# Fitting an antibody to the strands and helices of an ArsR-type protein

A phenylalanine sits on a strand of our target, an HTH ArsR-type domain-containing protein from Thermoprotei. In the starting antibody Fv, heavy-chain CDR-H2 gathers around its ring, while the light chain meets nearby charged residues.

Target sequence: MGRPADADQYVRVLRLLVNTLKDDVRVSLLVELATQGPCSLHSLSRRLGVGHRKVGRALKQLESLGVIRVHSITAGGGRKYKFYSVDEAVGSVLREALKSSHTPT

Starting design: VH: QVQLVQSGAEVAKPGTSVKLSCKASGYDFTEGVLQWVKQRPGQGLEWIGTIYINEGVAGYAQKFQGKATLTADKSSKTVYMHLSSLASEDSAVYYCARPNYPQLGGLAYWGQGTSVTVSS VL: DIVMTQSHLSMSTSLGDPVSITCKASQDVKNYLAWYQQKPGQSPRRLIYSASLRDIGVPDRFTGSGAGTDFTFTISSVQAEDLAVYYCQQYESLPFTFGGGTKLEIK

Folding the sequences together gives this model.
């Protein structure tokens, strides 16, 4: 809540969000991750009603922008799982914005 | 408010196993992760592993692969950690913890810890 | 695994003085770094996340700075209740490793 200490973080987050705001799928994914937590691609595709390939491309774009994170776990039998989460500074700004408005998502 | 309540102290013999629990309340249990941390007497913190509750998928630090197994029971809002083939170096306090908001690290909420003593 | 190194195992300081605790990562962890305080007999408490953001209820005297591989945790004016061990932790890559801890003693 300290405004002077947080100002640089707001500027950083706004710069990261510029390209995200150009695409409805990317915005929906980011809001979902900021409010619902770490998700697999399959879960995100199901929740948003968007095909796996569109979700996958959007997730790669968000990762390259630095607004989301990806962690991989290899389970028994060699099966690999990817989990996506929001960057904490980005998530913090988004959640504050969602609290002060009607949450469309 | 978020609470993580851990099971009571355990005393076990070498070569046996123990199952620790961490009961969560005050939030949607299925929306995140729970992580486990080890602390031997007078020593620092060691990260053990994480479990993604909704998917039931766990990942471990290499040191703990084969030693620790994480599972979740969504109906009781409880995560379990099974420690196998106990040895003296497994004597420690074990914490469950989670981030605030849906993040993977930066542990905001901690349980009270469970002491495990492996006695000869 | 990313090794987190806190070069000072302990530090001694006087009430009211500033103190800085350092943490170095073996690889770039960006800003995914947290600082924890552990008082004797208690669970750890997170004070700082994202390298520089204070948790709710954490006094202004606690600050974090740095990015990449070099991080600093500063207490601007040490108080008696600050007697604790302080840990850094990276959470950029699994496993989310901790530093070895720095014990702050007040004299």
């Amino acid at each position: 809540m300290g405004r002077p200490a947080d100002a640089d973080q707001y500027v950083r987050v706004l710069r990261l969000l510029v390209n995200t705001l150009k695409d409805d799928v990317r915005v929906s994914l980011l809001v979902e991750l900021a409010t619902q937590g770490p998700c697999s691609l399959h879960s995100l595709s199901r929740r948003l009603g968007v095909g796996h390939r569109k979700v996958g491309r959007a997730l790669k774009q968000l990762e390259s922008l630095g607004v989301i994170r990806v962690h991989s776990i290899t389970a028994g039998g060699g099966r690999k799982y990817k989990f996506y989460s929001v960057d904490e500074a980005v998530g913090s700004v988004l959640r504050e914005a969602l609290k002060s408005s009607h949450t469309p998502t | 408010q978020v609470q993580l309540v851990q099971s009571g102290a355990e005393v076990a013999k070498p070569g046996t196993s123990v199952k620790l629990s961490c009961k969560a309340s005050g939030y949607d249990f299925t929306e995140g992760v729970l992580q486990w941390v080890k602390q031997r007497p007078g020593q620092g913190l060691e990260w053990i592993g994480t479990i993604y509750i909704n998917e039931g998928v766990a990942g471990y630090a290499q040191k703990f692969q084969g030693k620790a197994t994480l599972t979740a029971d969504k109906s009781s809002k409880t995560v379990y950690m099974h420690l196998s083939s106990l040895a003296s170096e497994d004597s420690a306090v074990y914490y469950c913890a989670r981030p605030n908001y849906p993040q993977l690290g930066g542990l905001a909420y901690w349980g009270q810890g469970t002491s495990v003593t492996v006695s000869s | 695994d990313i090794v987190m190194t806190q070069s000072h195992l302990s530090m001694s300081t006087s009430l009211g003085d500033p103190v800085s605790i350092t943490c170095k990562a073996s690889q770039d962890v960006k800003n995914y770094l947290a600082w924890y305080q552990q008082k004797p007999g208690q669970s750890p408490r997170r004070l700082i996340y994202s390298a520089s953001l204070r948790d709710i209820g954490v006094p202004d005297r606690f600050t974090g700075s740095g990015a990449g591989t070099d991080f600093t945790f500063t207490i601007s004016s040490v108080q008696a209740e600050d007697l604790a061990v302080y840990y850094c932790q990276q959470y950029e890559s699994l496993p989310f490793t901790f530093g070895g801890g720095t014990k702050l003693e007040i004299k």

All structures and binding changes here come from computer prediction, with no laboratory measurement. Residues are numbered sequentially along each chain, and each design is compared with its parent, the best design so far.

## The heavy-chain CDR-H2 patch and its surroundings

What happens with heavy-chain E55R+V57A?

Result: The design ranks far lower. R55 trades glutamate's contact with target F83 for Y81 and a hydrogen bond to S40. The smaller A57 keeps target Y81 but loses I73 and F83. Thinner packing around F83 may be the cost, though neither mutation is isolated.

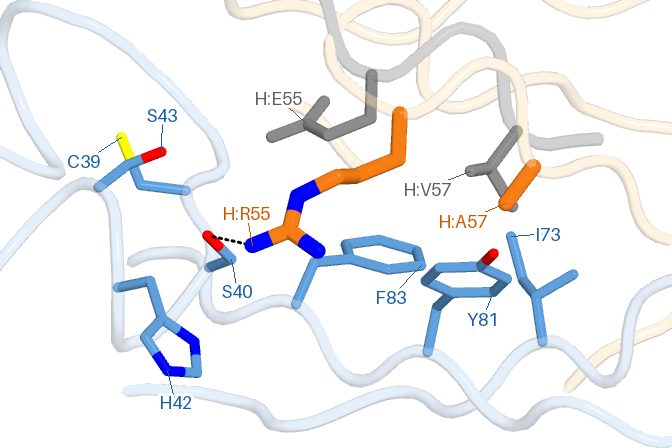
Heavy-chain E55R+V57A near target S40, Y81 and F83, with old side chains gray, new ones orange and target residues blue. The close-ups each come from a single predicted structure, whose polar contacts are dashed; the text goes by what most predictions agree on, which may be fewer bonds.

How does heavy-chain E31K+N54S fare?

Result: Predicted affinity increases, and this becomes the parent. In CDR-H1, E31 only grazes target Q36, whereas K31 lies against it and forms a hydrogen bond. S54, like the asparagine it replaces, makes little contact. Lysine looks the likelier contributor, but the two are tested only together.

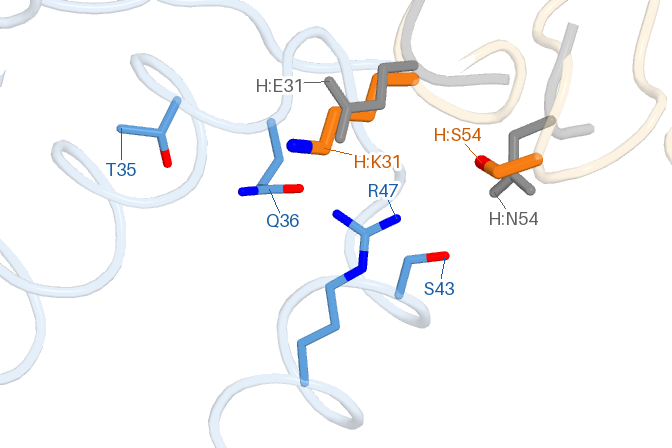
Heavy-chain E31K+N54S with target Q36, S43 and R47.

What about heavy-chain G59H + light-chain Y91W?

Result: It comes out far behind in the prediction. In the parent, G59 brushes target I73, and Y91 hydrogen-bonds to target R69 and E88. Both replacements are bulkier, but the mutant cannot be placed reliably, so its contacts offer no explanation.

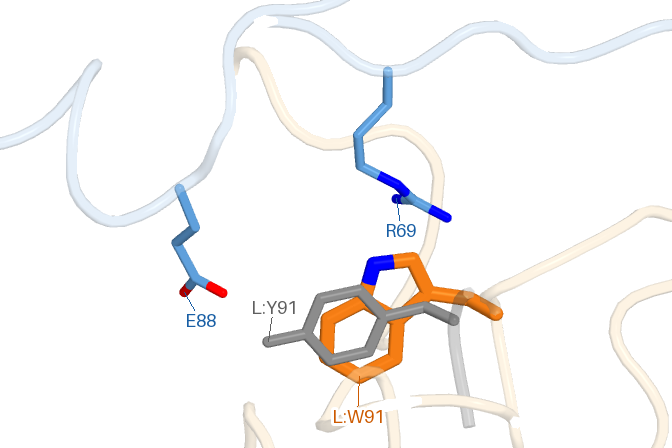
Light-chain Y91W with target R69 and E88.

Where does heavy-chain E55G+R98H land?

Result: Predicted affinity decreases sharply. In this parent, E55 hydrogen-bonds to target S40 and S43 and rests against F83. Glycine, with no side chain, holds none of them. Since R98 gives up only a faint touch on target T105, position 55 is the more plausible cause.

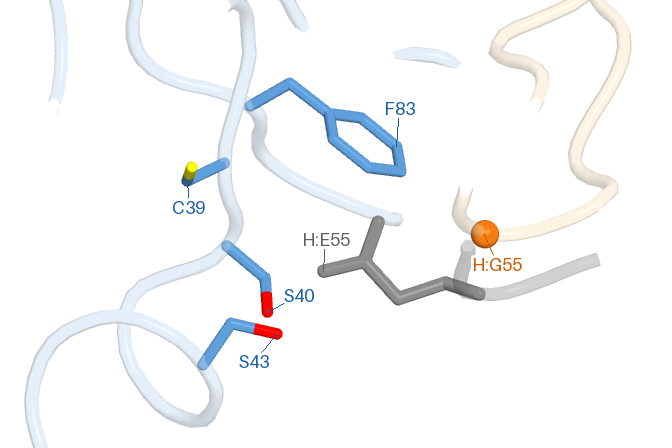
Heavy-chain E55G with target S40, S43 and F83.

## The heavy-chain CDR-H3 loop

What does heavy-chain R98L+Y101R do?

Result: It ranks about level, so the parent stays. L98 has no stable target contact. R101 exchanges tyrosine's packing against target P104 for a hydrogen bond to the Q36 backbone, while heavy-chain E55 loses its bond to the target S40 backbone. Gains and losses may cancel.

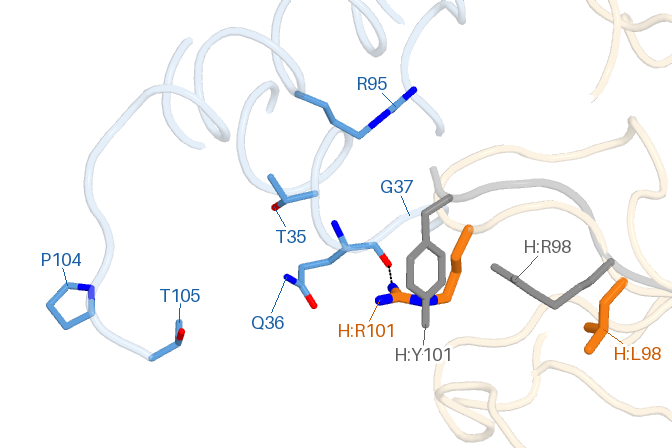
Heavy-chain R98L+Y101R with target Q36, P104 and T105.

How does heavy-chain P102Y compare?

Result: Predicted affinity is essentially unchanged, and proline stays. Tyrosine keeps the contact with target R95 but leaves A34. Next door, heavy-chain Q103 gains a hydrogen bond to target E88, while packing elsewhere shifts both ways.

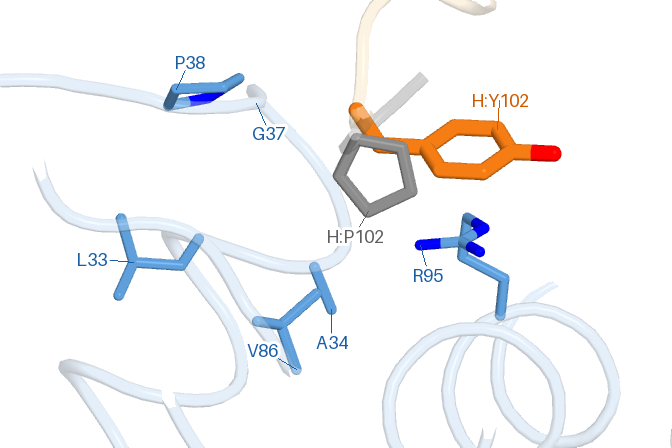
Heavy-chain P102Y with target A34 and R95.

And heavy-chain P102E + light-chain L94H?

Result: The pair ties with the parent in silico and is set aside. E102 forms a salt bridge with target R95 and touches V86 instead of A34. H94 keeps target I73 but loses H71. Pairing opposite charges brings no net gain in this combination.

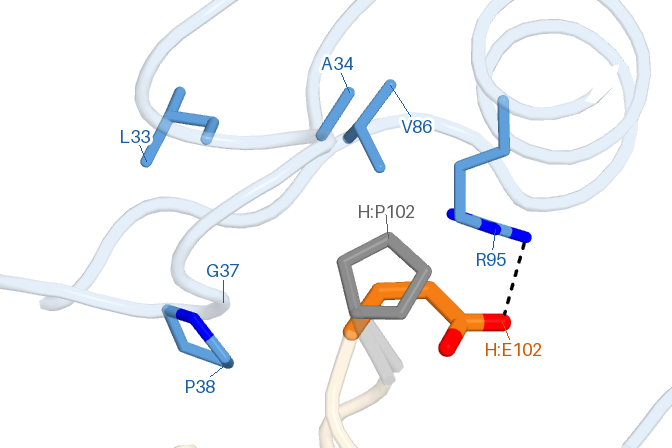
Heavy-chain P102E with target A34, V86 and R95.

## Around target H71 and I73

What follows from light-chain F96Q?

Result: This mutation is expected to hurt. F96, in CDR-L3, lies against target H71, but the flexible, polar glutamine finds no lasting contact. Light-chain E92 also loses its backbone hydrogen bond to H71. The ring probably helps seat the loop against this strand.

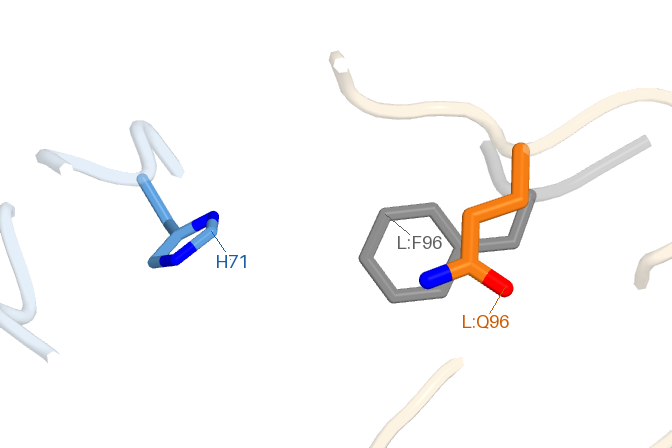
Light-chain F96Q with target H71.

How does heavy-chain L104M + light-chain L94V perform?

Result: It outperforms the parent in silico, and both mutations carry forward. M104 keeps target P38 and H71 but releases S85, while V94 keeps target I73 and releases H71. Meanwhile, heavy-chain framework residue Y60 gains a backbone-to-backbone hydrogen bond with target T74 and packs against A75. Reshaping these hydrophobic side chains may let the framework settle closer.

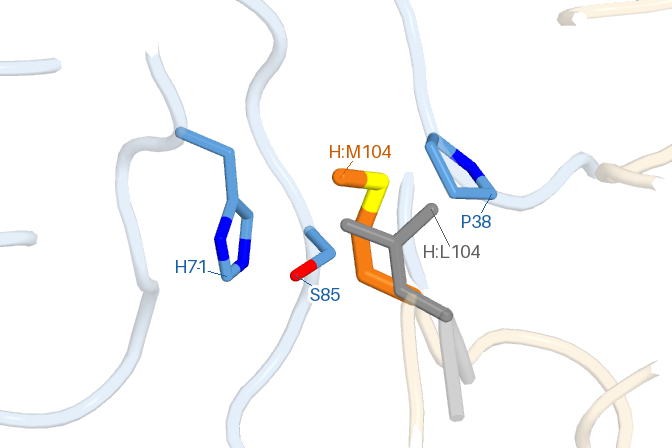
Heavy-chain L104M with target P38, H71 and S85.

What is the effect of heavy-chain Y52F?

Result: The design ranks higher and becomes the parent. Removing the hydroxyl leaves the ring against the same target residues, P38, I73 and F83, a nonpolar patch that plausibly prefers phenylalanine. Nearby, heavy-chain S54 gains a hydrogen bond to target R47.

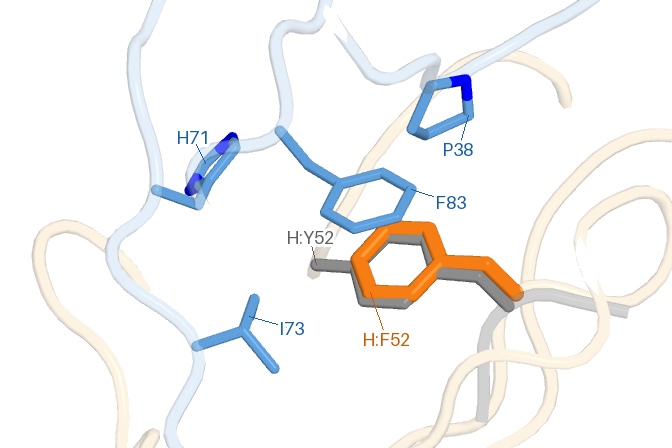
Heavy-chain Y52F with target P38, I73 and F83.

## The two flanks, near target E88 and S40

What happens with light-chain Y91P?

Result: Predicted affinity decreases. Proline preserves the backbone hydrogen bond to target R69 but loses tyrosine's packing and hydrogen bond with E88. Light-chain S50 lets go of E88 too, and heavy-chain M104 leaves target P38, so the disturbance reaches both chains.

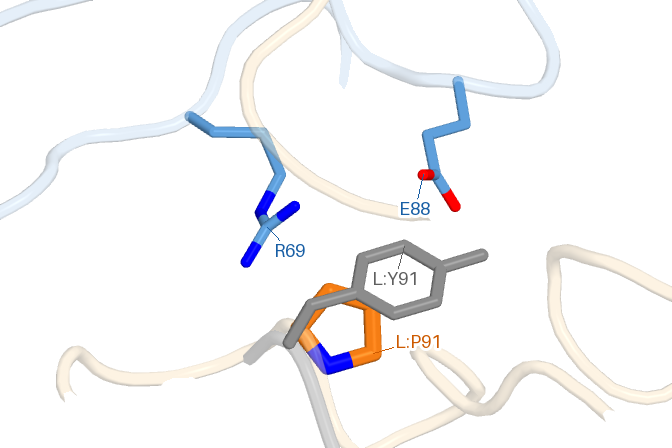
Light-chain Y91P with target R69 and E88.

Where does heavy-chain E55I + light-chain V94F rank?

Result: It ranks lower. Isoleucine still touches target F83, but its side chain cannot reproduce glutamate's hydrogen bonds to S40, and heavy-chain S54 loses its bond to target R47. F94 meets target I73 as valine does, which suggests that the lost polar contacts are the problem.

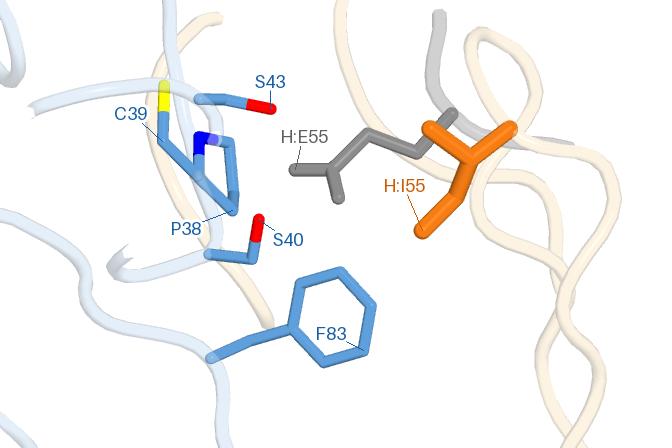
Heavy-chain E55I with target S40, S43 and F83.

What about heavy-chain S54T?

Result: The prediction hardly moves, and serine stays. Threonine retains a hydroxyl, yet only skims target R47 where serine hydrogen-bonds to it. That bond seems to contribute little by itself.

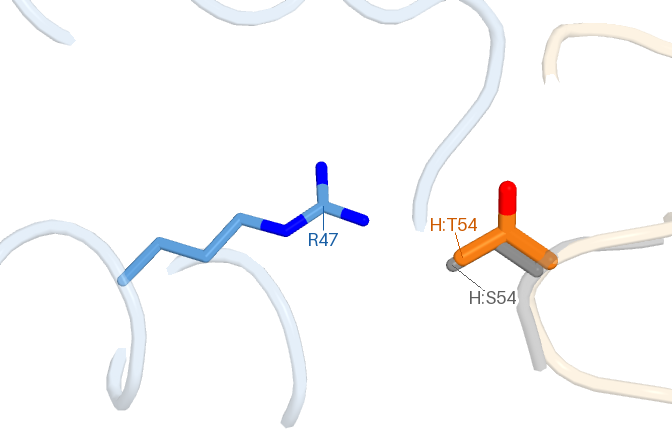
Heavy-chain S54T with target R47.

How does light-chain Y91N fare?

Result: It comes out about even in the prediction and is not kept. Like proline, asparagine retains the backbone bond to target R69 while both it and light-chain S50 go without E88. Losing E88 therefore cannot alone explain the proline result, which may instead reflect proline's constraint on the loop.

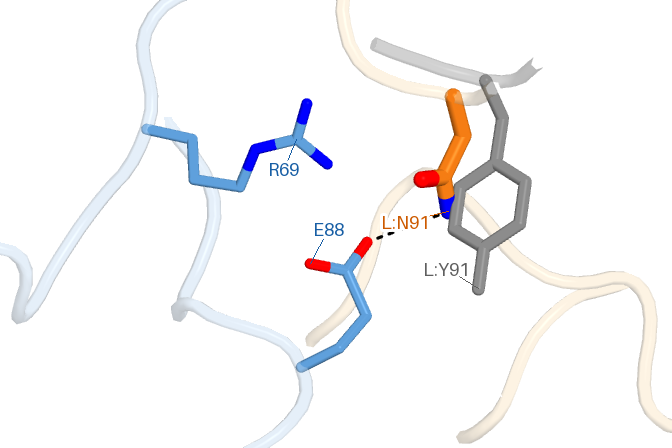
Light-chain Y91N with target R69 and E88.

What does heavy-chain Q103R + light-chain V94Y do?

Result: The pair underperforms in silico. R103 still lies against target E88 but brings its positive charge close to R95. Heavy-chain Y101 also loses its hydrogen bonds to the target backbone at T35 and Q36. Y94 adds contact with target H71, but repulsion and the lost bonds may outweigh that.

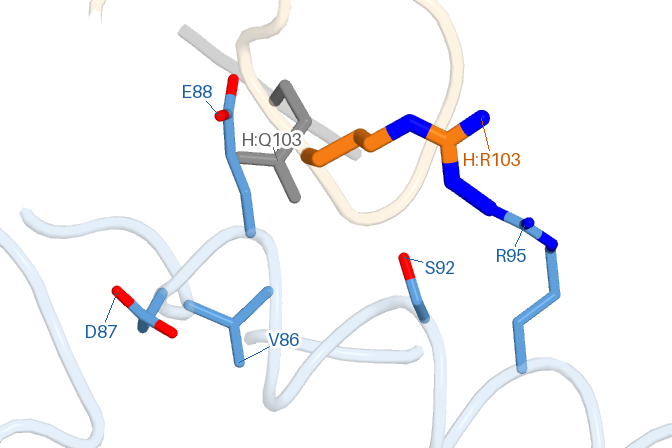
Heavy-chain Q103R with target E88 and R95.

How does heavy-chain V57A + light-chain Y91P compare?

Result: It ranks far lower. A57 loses target Y81 and F83, P91 loses target R69 and E88, and the antibody shifts on the target. The drop exceeds that of Y91P alone, suggesting that valine's packing helps hold the complex in place.

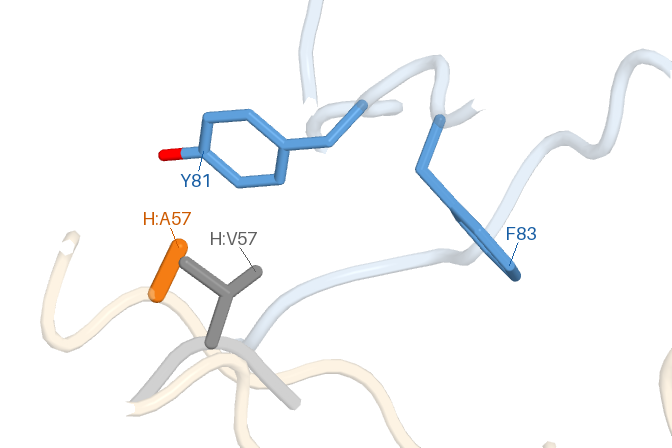
Heavy-chain V57A with target Y81 and F83.

## The whole interface

The best design carries heavy-chain E31K+Y52F+N54S+L104M and light-chain L94V. It ranks far higher than the start, and its interface is predicted with confidence.

Final design: VH: QVQLVQSGAEVAKPGTSVKLSCKASGYDFTKGVLQWVKQRPGQGLEWIGTIFISEGVAGYAQKFQGKATLTADKSSKTVYMHLSSLASEDSAVYYCARPNYPQMGGLAYWGQGTSVTVSS VL: DIVMTQSHLSMSTSLGDPVSITCKASQDVKNYLAWYQQKPGQSPRRLIYSASLRDIGVPDRFTGSGAGTDFTFTISSVQAEDLAVYYCQQYESVPFTFGGGTKLEIK

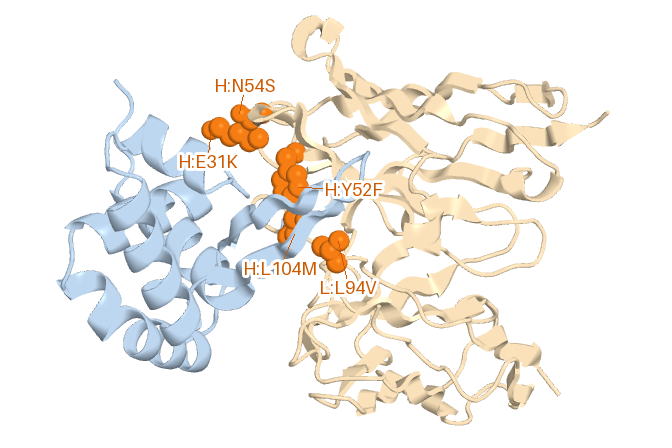
The final complex, with the target pale blue, the binder pale orange and side chains that differ from the start as orange spheres.

The predictions favor nonpolar side chains over the target's P38 loop and neighboring strands. Heavy-chain F52 covers target P38, I73 and F83, heavy-chain V57 meets Y81 and F83, and heavy-chain M104 spans P38 and H71. Light-chain V94 adds packing against target I73, and light-chain position 96 prefers phenylalanine to glutamine.

Around that center, they favor hydrogen-bonding partners: heavy-chain E55 for target S40, heavy-chain Y101 for the T35 and Q36 backbone, and the heavy-chain framework for T74 and A75. The light chain engages target R69 through the CDR-L3 backbone, and target D87 and E88 through hydroxyl groups, though the E88 bonds appear dispensable. Heavy-chain K31 rests against target Q36, while heavy-chain positions 54 and 102 tolerate some variety.

The predictions argue against proline at light-chain position 91. On the less direct evidence of paired mutations, they also discourage shrinking heavy-chain V57, replacing heavy-chain E55, putting tryptophan at light-chain position 91, or placing a positive charge at heavy-chain position 103, beside target R95.